The target was a globin from Leptospira.

Target sequence: MNSLTKNQTQSLSESFEIINLDKVKFAELVFAFLKFNHPKYENIFNNVKIEDVRSFMGSVREVVTSSSHDFLFPKAIRNFGSECLKICGRPEDILHLEKAWSFGMEEWLGPWHTLEIEESWKEVFNITYLSFTETLQWS

Starting minibinder sequence: MSEREKKIEKLRREGLGEILEVVRAYSGELEEAEDDPELTEELLEELWKEVEEIEEDFEKKAQ

A model of the two together, with the target as the first chain:
């Protein structure tokens, strides 16, 4: 499993501090972009309970806090991937969530959305996607 | 990368640092207000006003 650089872990932590000011509202923004880009997700807001939003964002927090720990990070990535699958249904569709996340970050951070922040979250999604799709590729 | 793009990226990093200082300055009050949604919303409104000032300063410098 690939690891993140120190700059990437710092970018995750810094951007998450800002997200965490209102993580439920941020998640709603991401899900709105997901639905807009891919209408098959339309029922996300109708069927997703507040507990499910908090579980998803809790898995994000675990990725951020474990990002510099070689032993904890793979476990956090597996849990995050599981939460992504609850939303997307299929591992190949996790990239829909990645794009929605990127749009949400741009909207939430505005001019503060640095290239380092964007690239750090893309790598998290890439690591997560590869961990699932590599298994599927051989079937 | 152009001189303008380098200047803007530097300003973004500096502004992000200022924003994080604001966020951290409010963290104690937000933690104490976690069971009071009206106070939490008021604190967040104050926080976002400070962030807006940083954004306005960034826009002037980035022209």
């Amino acid at each position: 499993m690939n690891s993140l650089t120190k700059n990437q872990t710092q970018s995750l932590s810094e951007s998450f501090e800002i997200i965490n000011l209102d993580k439920v509202k941020f998640a709603e923004l991401v899900f709105a972009f997901l639905k807009f880009n891919h209408p098959k997700y339309e029922n996300i807001f109708n069927n997703v309970k507040i507990e499910d939003v908090r579980s998803f964002m809790g898995s994000v927090r675990e990725v951020v806090t474990s990002s510099s720990h070689d032993f904890l990070f793979p476990k956090a990535i597996r849990n995050f991937g599981s939460e992504c699958l609850k939303i997307c249904g299929r591992p190949e569709d996790i990239l829909h969530l990645e794009k929605a996340w990127s749009f949400g970050m741009e909207e939430w951070l505005g001019p503060w959305h640095t290239l380092e922040i964007e690239e750090s979250w893309k790598e998290v999604f890439n690591i997560t996607y590869l961990s699932f799709t590599e298994t599927l590729q051989w079937s | 990368m152009s001189e303008r793009e380098k200047k803007i990226e530097k300003l973004r990093r500096e502004g992000l640092g200022e924003i994080l200082e604001v966020v951290r300055a409010y963290s104690g009050e937000l933690e104490e207000a976690e069971d009071d949604p009206e106070l939490t919303e008021e604190l967040l409104e104050e926080l976002w006003k400070e962030v807006e000032e940083i954004e306005e300063d960034f826009e002037k410098k980035a022209q």

All complexes described here were modeled, and every binding outcome was predicted from those models rather than measured.

## Round 1: positions 9 and 16

The binder mutations p.Glu9Arg/p.Leu16Val were predicted to impair binding severely relative to the starting design, which remained the incumbent. Both lay in helix 1, where Glu9 had sat near the like charge of target Glu116 and Leu16 had grazed target Glu14, Ile18, Trp112, Thr114 and Ile117. Arginine offered a complementary charge, yet the variant could not be placed reliably on the target. Valine, shorter than leucine and less suited to a helix, may have contributed, but neither mutation was tested alone.

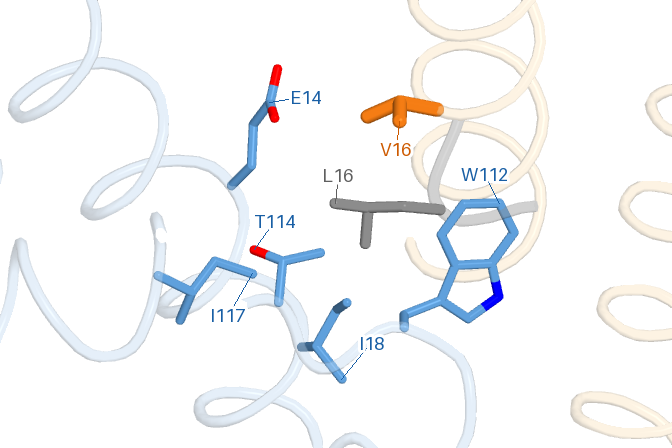
Binder p.Leu16Val is shown with target Glu14, Ile18, Trp112, Thr114 and Ile117, with the old side chain gray, the new one orange and target residues blue. Only one of the repeated predictions is pictured each time, with dashes for its possible hydrogen bonds; the text goes by what most predictions agree on, which may be fewer bonds.

## Round 2: positions 11 and 55

By the score, p.Leu11Ile/p.Glu55Lys was far inferior to the incumbent. Binder Leu11 in helix 1 had only brushed target Trp112, whereas Glu55 in helix 2 had rested against both target Pro111 and Trp112. Charged side chains can pack through their methylene groups, and lysine, longer and oppositely charged, may have fitted differently. No dependable complex emerged to check that idea.

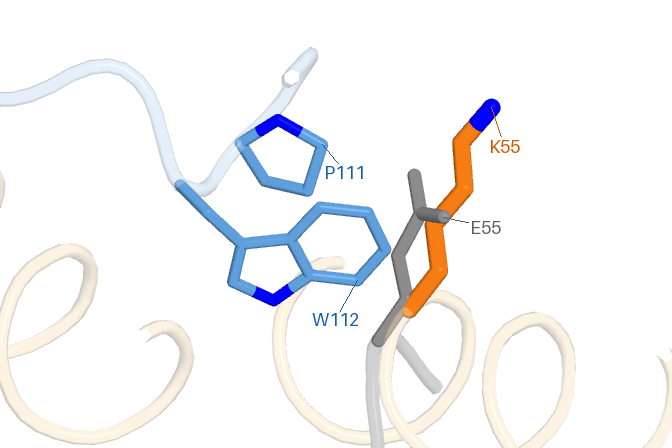
Binder p.Glu55Lys is shown beside target Pro111 and Trp112.

## Round 3: positions 12 and 55

The pair p.Arg12Ala/p.Glu55Ile was predicted to be highly damaging. In helix 1, binder Arg12 had lain against target Pro111 and hydrogen-bonded to its backbone. Alanine has neither the reach nor a side-chain donor for that role, while isoleucine put a branched group where Glu55 had met the same target loop. Either could have loosened the hold on the loop, although the variant's placement was too uncertain to tell.

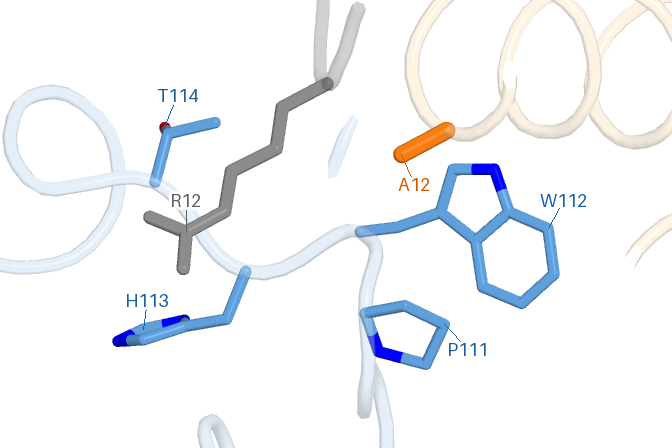
Binder p.Arg12Ala appears with target Pro111, Trp112, His113 and Thr114.

## Round 4: positions 9 and 20

A large impairment of binding was predicted for p.Glu9Leu/p.Leu20Phe. Binder Leu20 in helix 1 had nestled against Glu14, Glu17 and Ile18 on a target helix, a site that may not accommodate a broad, rigid ring. Leucine at position 9 removed the negative charge near target Glu116, but any relief was insufficient to give the pair a credible binding mode.

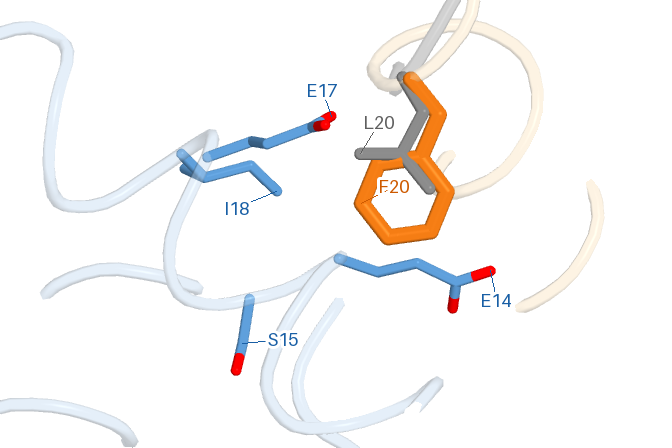
Binder p.Leu20Phe is drawn with target Glu14, Ser15, Glu17 and Ile18.

## Round 5: positions 23, 54 and 55

The triple mutation p.Val23Tyr/p.Ile54Met/p.Glu55Phe was much inferior by the score, so the starting design still stood. Binder Val23 in helix 1 had contacted target Leu21, while in helix 2, Ile54 had met target Trp112 and Glu55 had met Pro111 and Trp112. Two new aromatic rings might have crowded these patches, but the model gave no trustworthy arrangement in which to look for a clash.

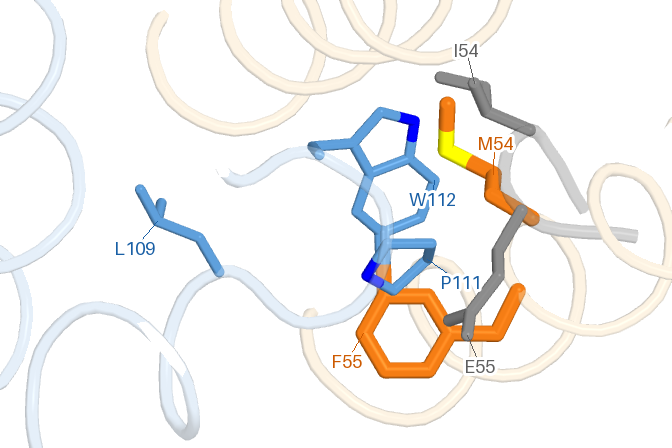
Binder p.Ile54Met/p.Glu55Phe is shown near target Leu109, Pro111 and Trp112.

## Round 6: positions 19, 23 and 27

Together, p.Ile19Val/p.Val23Ile/p.Ser27Arg in helix 1 were predicted to improve binding, and this variant became the incumbent. Binder Val19 kept the contact that isoleucine had made with target Trp112. Ile23 reached target Ile18 as well as Leu21, and Arg27, like the serine before it, had no steady partner. Elsewhere, binder Arg12 gained packing against target Thr114. One extra carbon at position 23 plausibly covered the hydrophobic patch better, though the gain belonged to the three mutations jointly.

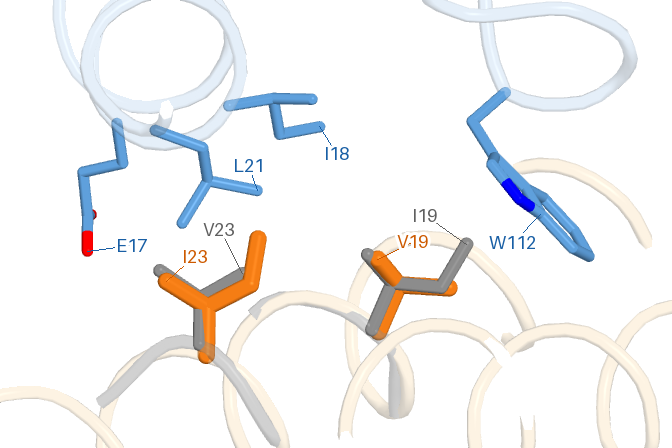
Binder p.Ile19Val/p.Val23Ile appears with target Glu17, Ile18, Leu21 and Trp112.

## Round 7: positions 9 and 47

Against the new incumbent, p.Glu9Asn/p.Leu47Gln was predicted to be severely damaging. Binder Glu9, still near target Glu116, by now lay against target Leu115 and hydrogen-bonded to its backbone. Leu47 in helix 2 had touched target Leu21. The variant found no reliable orientation, perhaps because asparagine was too short for the backbone bond, or because polar glutamine made a poor partner for leucine.

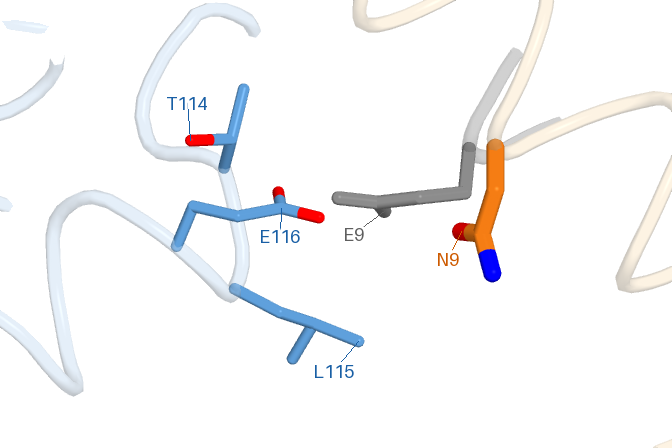
Binder p.Glu9Asn, with the variant overlaid on the earlier design's pose, is shown beside target Thr114, Leu115 and Glu116.

## Round 8: positions 48 and 60

The helix 2 pair p.Trp48Tyr/p.Lys60Arg was superior by the score and was carried forward. Binder Trp48 had leaned on target Leu21, which the smaller Tyr48 only skimmed, and neither residue at position 60 engaged the target consistently. Binder Arg12 added a contact with target Trp112. The contacts at the mutated sites did not explain the gain, although they suggested that close packing from position 48 was dispensable.

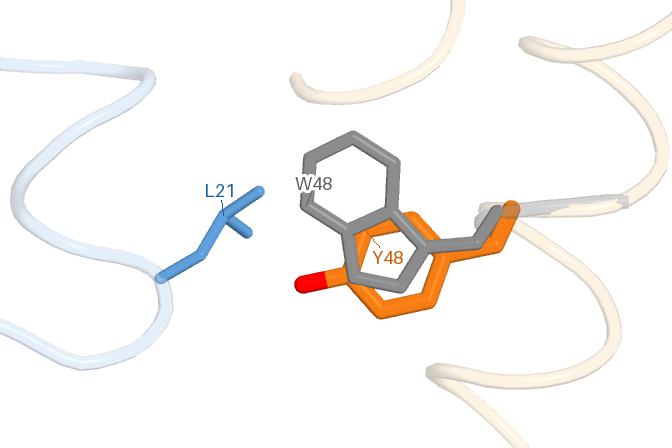
Binder p.Trp48Tyr is drawn next to target Leu21.

## Round 9: positions 13 and 15

With p.Arg13His/p.Gly15Phe, binding was predicted to be greatly impaired. In helix 1, binder Arg13 had formed a salt bridge with target Glu116, and Gly15 had been in marginal contact with target Trp112. Histidine, shorter and mostly neutral, would be expected to weaken the bridge, and phenylalanine needs far more room than glycine. Both explanations remained inferences, since the complex could not be modeled with confidence.

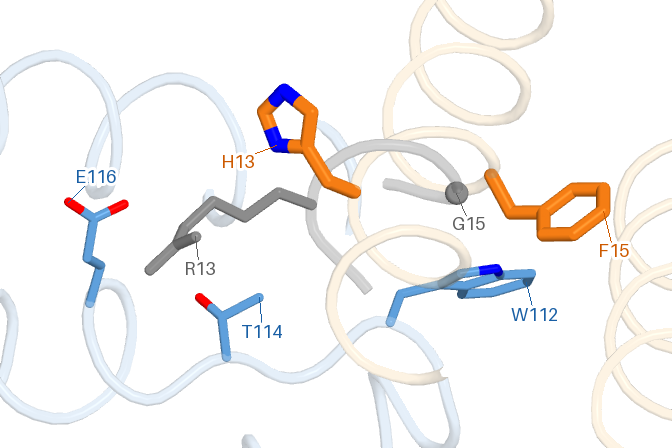
Binder p.Arg13His/p.Gly15Phe is shown with target Trp112, Thr114 and Glu116.

## Round 10: positions 9 and 12

Next came p.Glu9Asn/p.Arg12Glu, far inferior to the incumbent by the score. Binder Arg12 had stretched across target Pro111, Trp112 and Thr114 while bonding to the Pro111 backbone. A carboxylate cannot donate that hydrogen bond, and shortening Glu9 put the bond to target Leu115 at risk too. Loss of these anchors would be consistent with the variant's ill-defined position on the target.

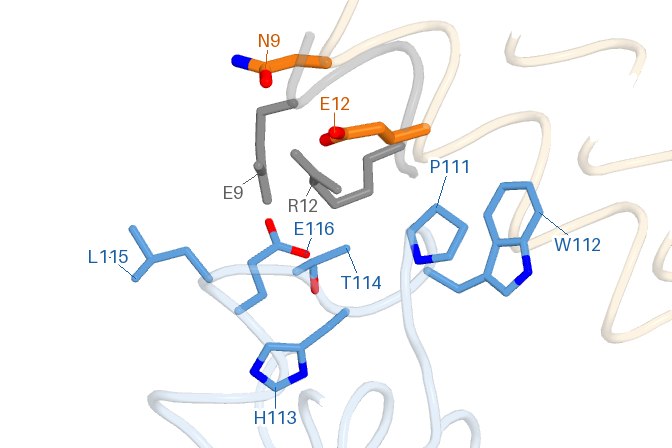
Binder p.Glu9Asn/p.Arg12Glu appears alongside the target stretch from Pro111 to Glu116.

## Round 11: positions 13 and 59

The combination p.Arg13Lys/p.Glu59Tyr was predicted to be advantageous and gave the next incumbent. Binder Lys13 preserved the salt bridge to target Glu116. In helix 2, Tyr59 settled against target Pro111, whereas Glu59 had made no lasting contact. Binder Glu9 also ceased to sit close to the like charge of target Glu116. Aromatic rings pair well with proline, so added packing and reduced repulsion were both plausible contributors.

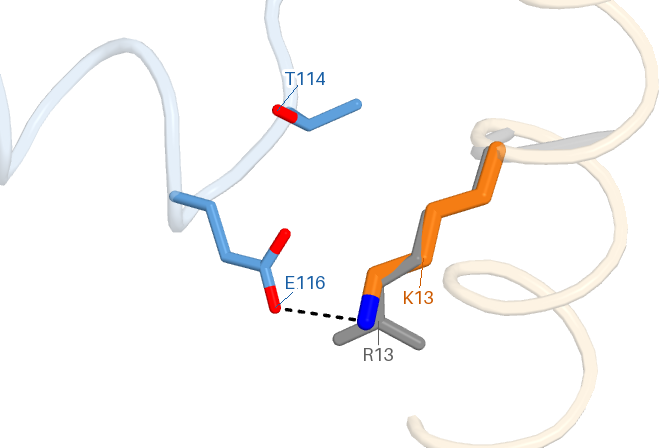
Binder p.Arg13Lys is drawn with target Thr114 and Glu116.

## Round 12: positions 44 and 55

Heavy damage to binding was predicted for p.Leu44Pro/p.Glu55Phe. Binder Leu44 had contacted target Leu21, and Glu55 at this stage rested on target Pro111 alone. Proline lacks the backbone amide hydrogen that helices use and may have distorted helix 2, though no convincing complex was obtained. Every variant that replaced Glu55 had fared badly, but each carried at least one other mutation.

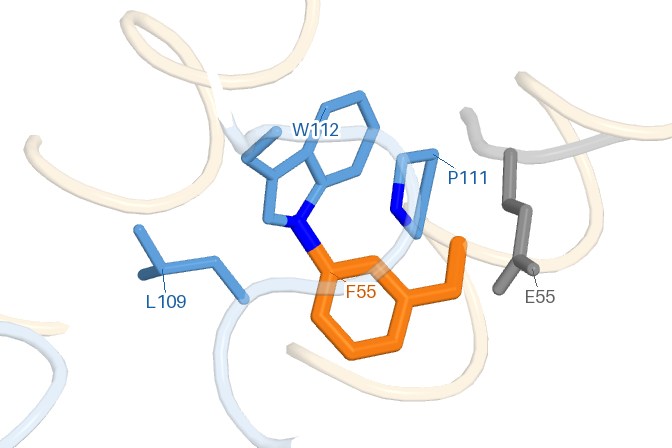
Binder p.Glu55Phe is shown beside target Leu109, Pro111 and Trp112.

## Round 13: positions 16 and 59

The variant p.Leu16Phe/p.Tyr59Glu was greatly inferior by the score. In the incumbent, binder Leu16 lay against target Trp112, and Phe16 extended this contact to target Glu14, Ile18 and Ile117. However, Glu59 gave up the packing against target Pro111, as did binder Arg12, and binder Glu9 lost both its hydrogen bond and its packing with target Leu115. The larger ring may have shifted the binder on the loop, but its effect could not be separated from the removal of tyrosine.

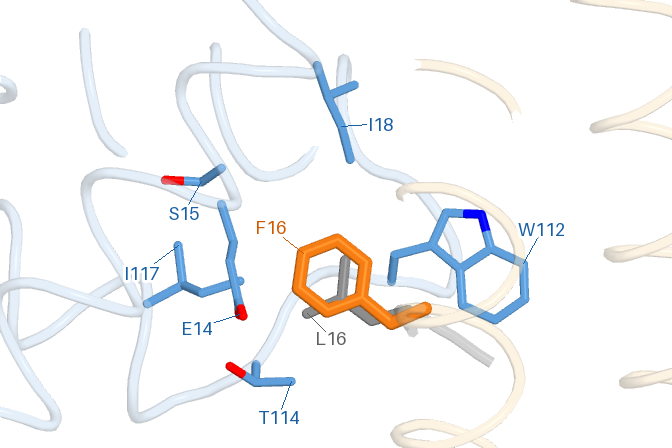
Binder p.Leu16Phe appears among target Glu14, Ile18, Trp112 and Ile117.

## Round 14: positions 9, 16 and 54

Introducing p.Glu9Met/p.Leu16Met/p.Ile54Arg was predicted to impair binding sharply. Binder Met16 reached target Glu14, Ile18 and Ile117 in addition to Trp112, and binder Glu55 regained contact with Trp112. Yet Met9 no longer held target Leu115, and Arg54 scarcely met the tryptophan against which Ile54 had packed. As in the previous round, broader contact at position 16 apparently did not compensate for losses around the target loop.

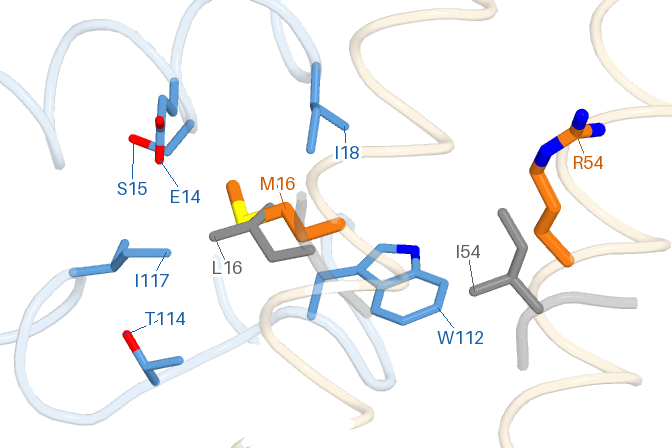
Binder p.Leu16Met/p.Ile54Arg is drawn with target Glu14, Ile18, Trp112 and Ile117.

## Round 15: positions 12 and 59

The mutations p.Arg12Glu/p.Tyr59Phe were predicted to be very damaging. Binder Phe59 still lay against target Pro111, as tyrosine had. Glu12, in contrast, lacked arginine's backbone hydrogen bond and only grazed target Pro111, Trp112 and Thr114, while binder Glu9 lost its hold on target Leu115. These changes pointed toward position 12, without excluding a role for the tyrosine hydroxyl.

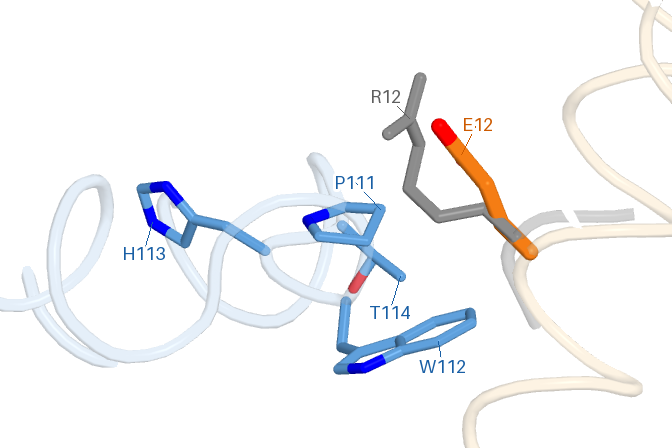
Binder p.Arg12Glu is shown with target Pro111, Trp112, His113 and Thr114.

## Round 16: positions 15 and 50

Judged by the score, p.Gly15Ala/p.Glu50Leu was far inferior. Binder Gly15 had only brushed target Trp112, and Glu50 in helix 2 had no regular target partner. With the variant's placement unresolved, contacts explained little. Even a methyl group might have crowded the tryptophan, in keeping with round 9, or losing Glu50 might have affected the binder itself.

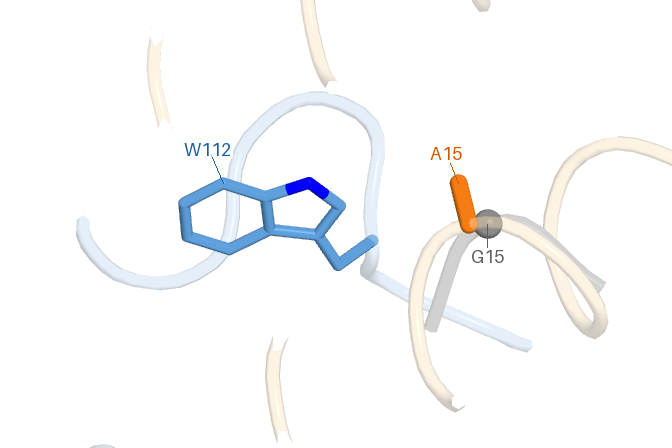
Binder p.Gly15Ala appears next to target Trp112.

## Round 17: positions 20 and 24

The helix 1 pair p.Leu20Lys/p.Arg24Lys was predicted to impair binding profoundly, leaving the incumbent in place. Binder Leu20 had fitted against target Glu14, Glu17 and Ile18, and Arg24 had formed a salt bridge with Glu17. Although lysines might seem suited to those glutamates, no well-defined complex resulted. Position 20 probably called for nonpolar packing, and Lys24, despite keeping the charge, may have missed arginine's bonding geometry.

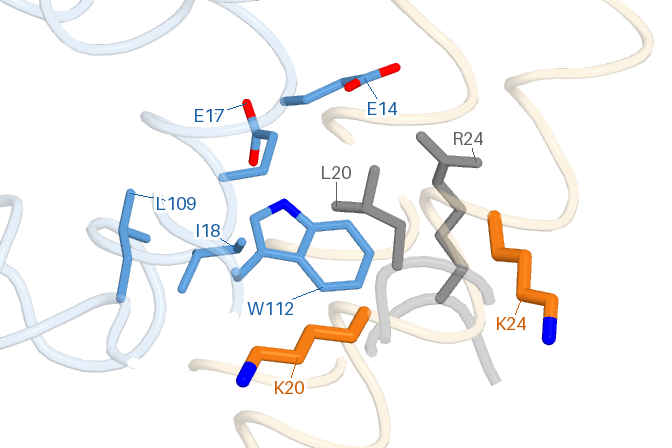
Binder p.Leu20Lys/p.Arg24Lys is drawn with target Glu14, Glu17, Ile18, Leu109 and Trp112.

## The resulting design

The best design was that of round 11, far superior to the start by the score and modeled with a confident interface. It carried p.Arg13Lys/p.Ile19Val/p.Val23Ile/p.Ser27Arg/p.Trp48Tyr/p.Glu59Tyr/p.Lys60Arg.

Final binder sequence: MSEREKKIEKLRKEGLGEVLEVIRAYRGELEEAEDDPELTEELLEELYKEVEEIEEDFYRKAQ

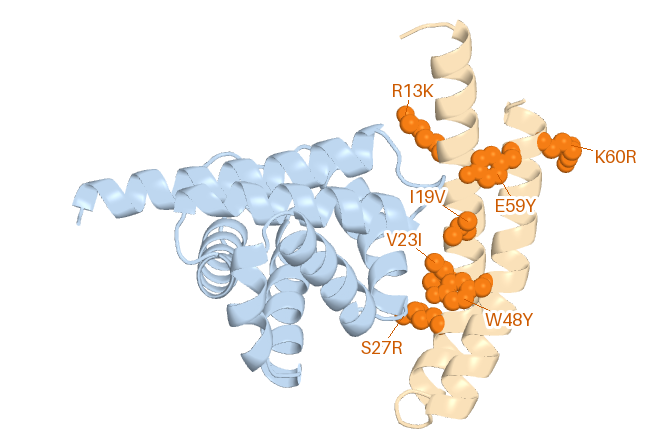
The whole final complex is shown with the target pale blue, the binder pale orange and the side chains that differ from the start as orange spheres.

The predictions favored a binder that held two parts of the target. Around the loop bearing target Pro111 and Trp112, they favored arginine at binder position 12 for backbone bonding and packing, nonpolar side chains at 16, 19, 54 and 58 against the tryptophan, and Glu55, Phe58 and Tyr59 against the proline. Just beyond the loop, binder Met1 and Glu9 met target Leu115, the glutamate bonding to its backbone, and a positive residue at 13 paired with target Glu116. On the target helix bearing Ile18 and Leu21, they favored aliphatic side chains at binder positions 20, 23, 44 and 47, with Arg24 bridging to target Glu17.

The disfavored variants included those that replaced binder Glu9, Arg12, Gly15, Leu16 or Glu55, put aromatic rings at 20 or 23, introduced polar or charged groups at 20, 47 or 54, or placed proline in helix 2. Because mutations always came in groups, each individual warning remained tentative. Overall, the predictions favored conservative changes at existing contacts and added packing that left the backbone hydrogen bonds and salt bridges intact.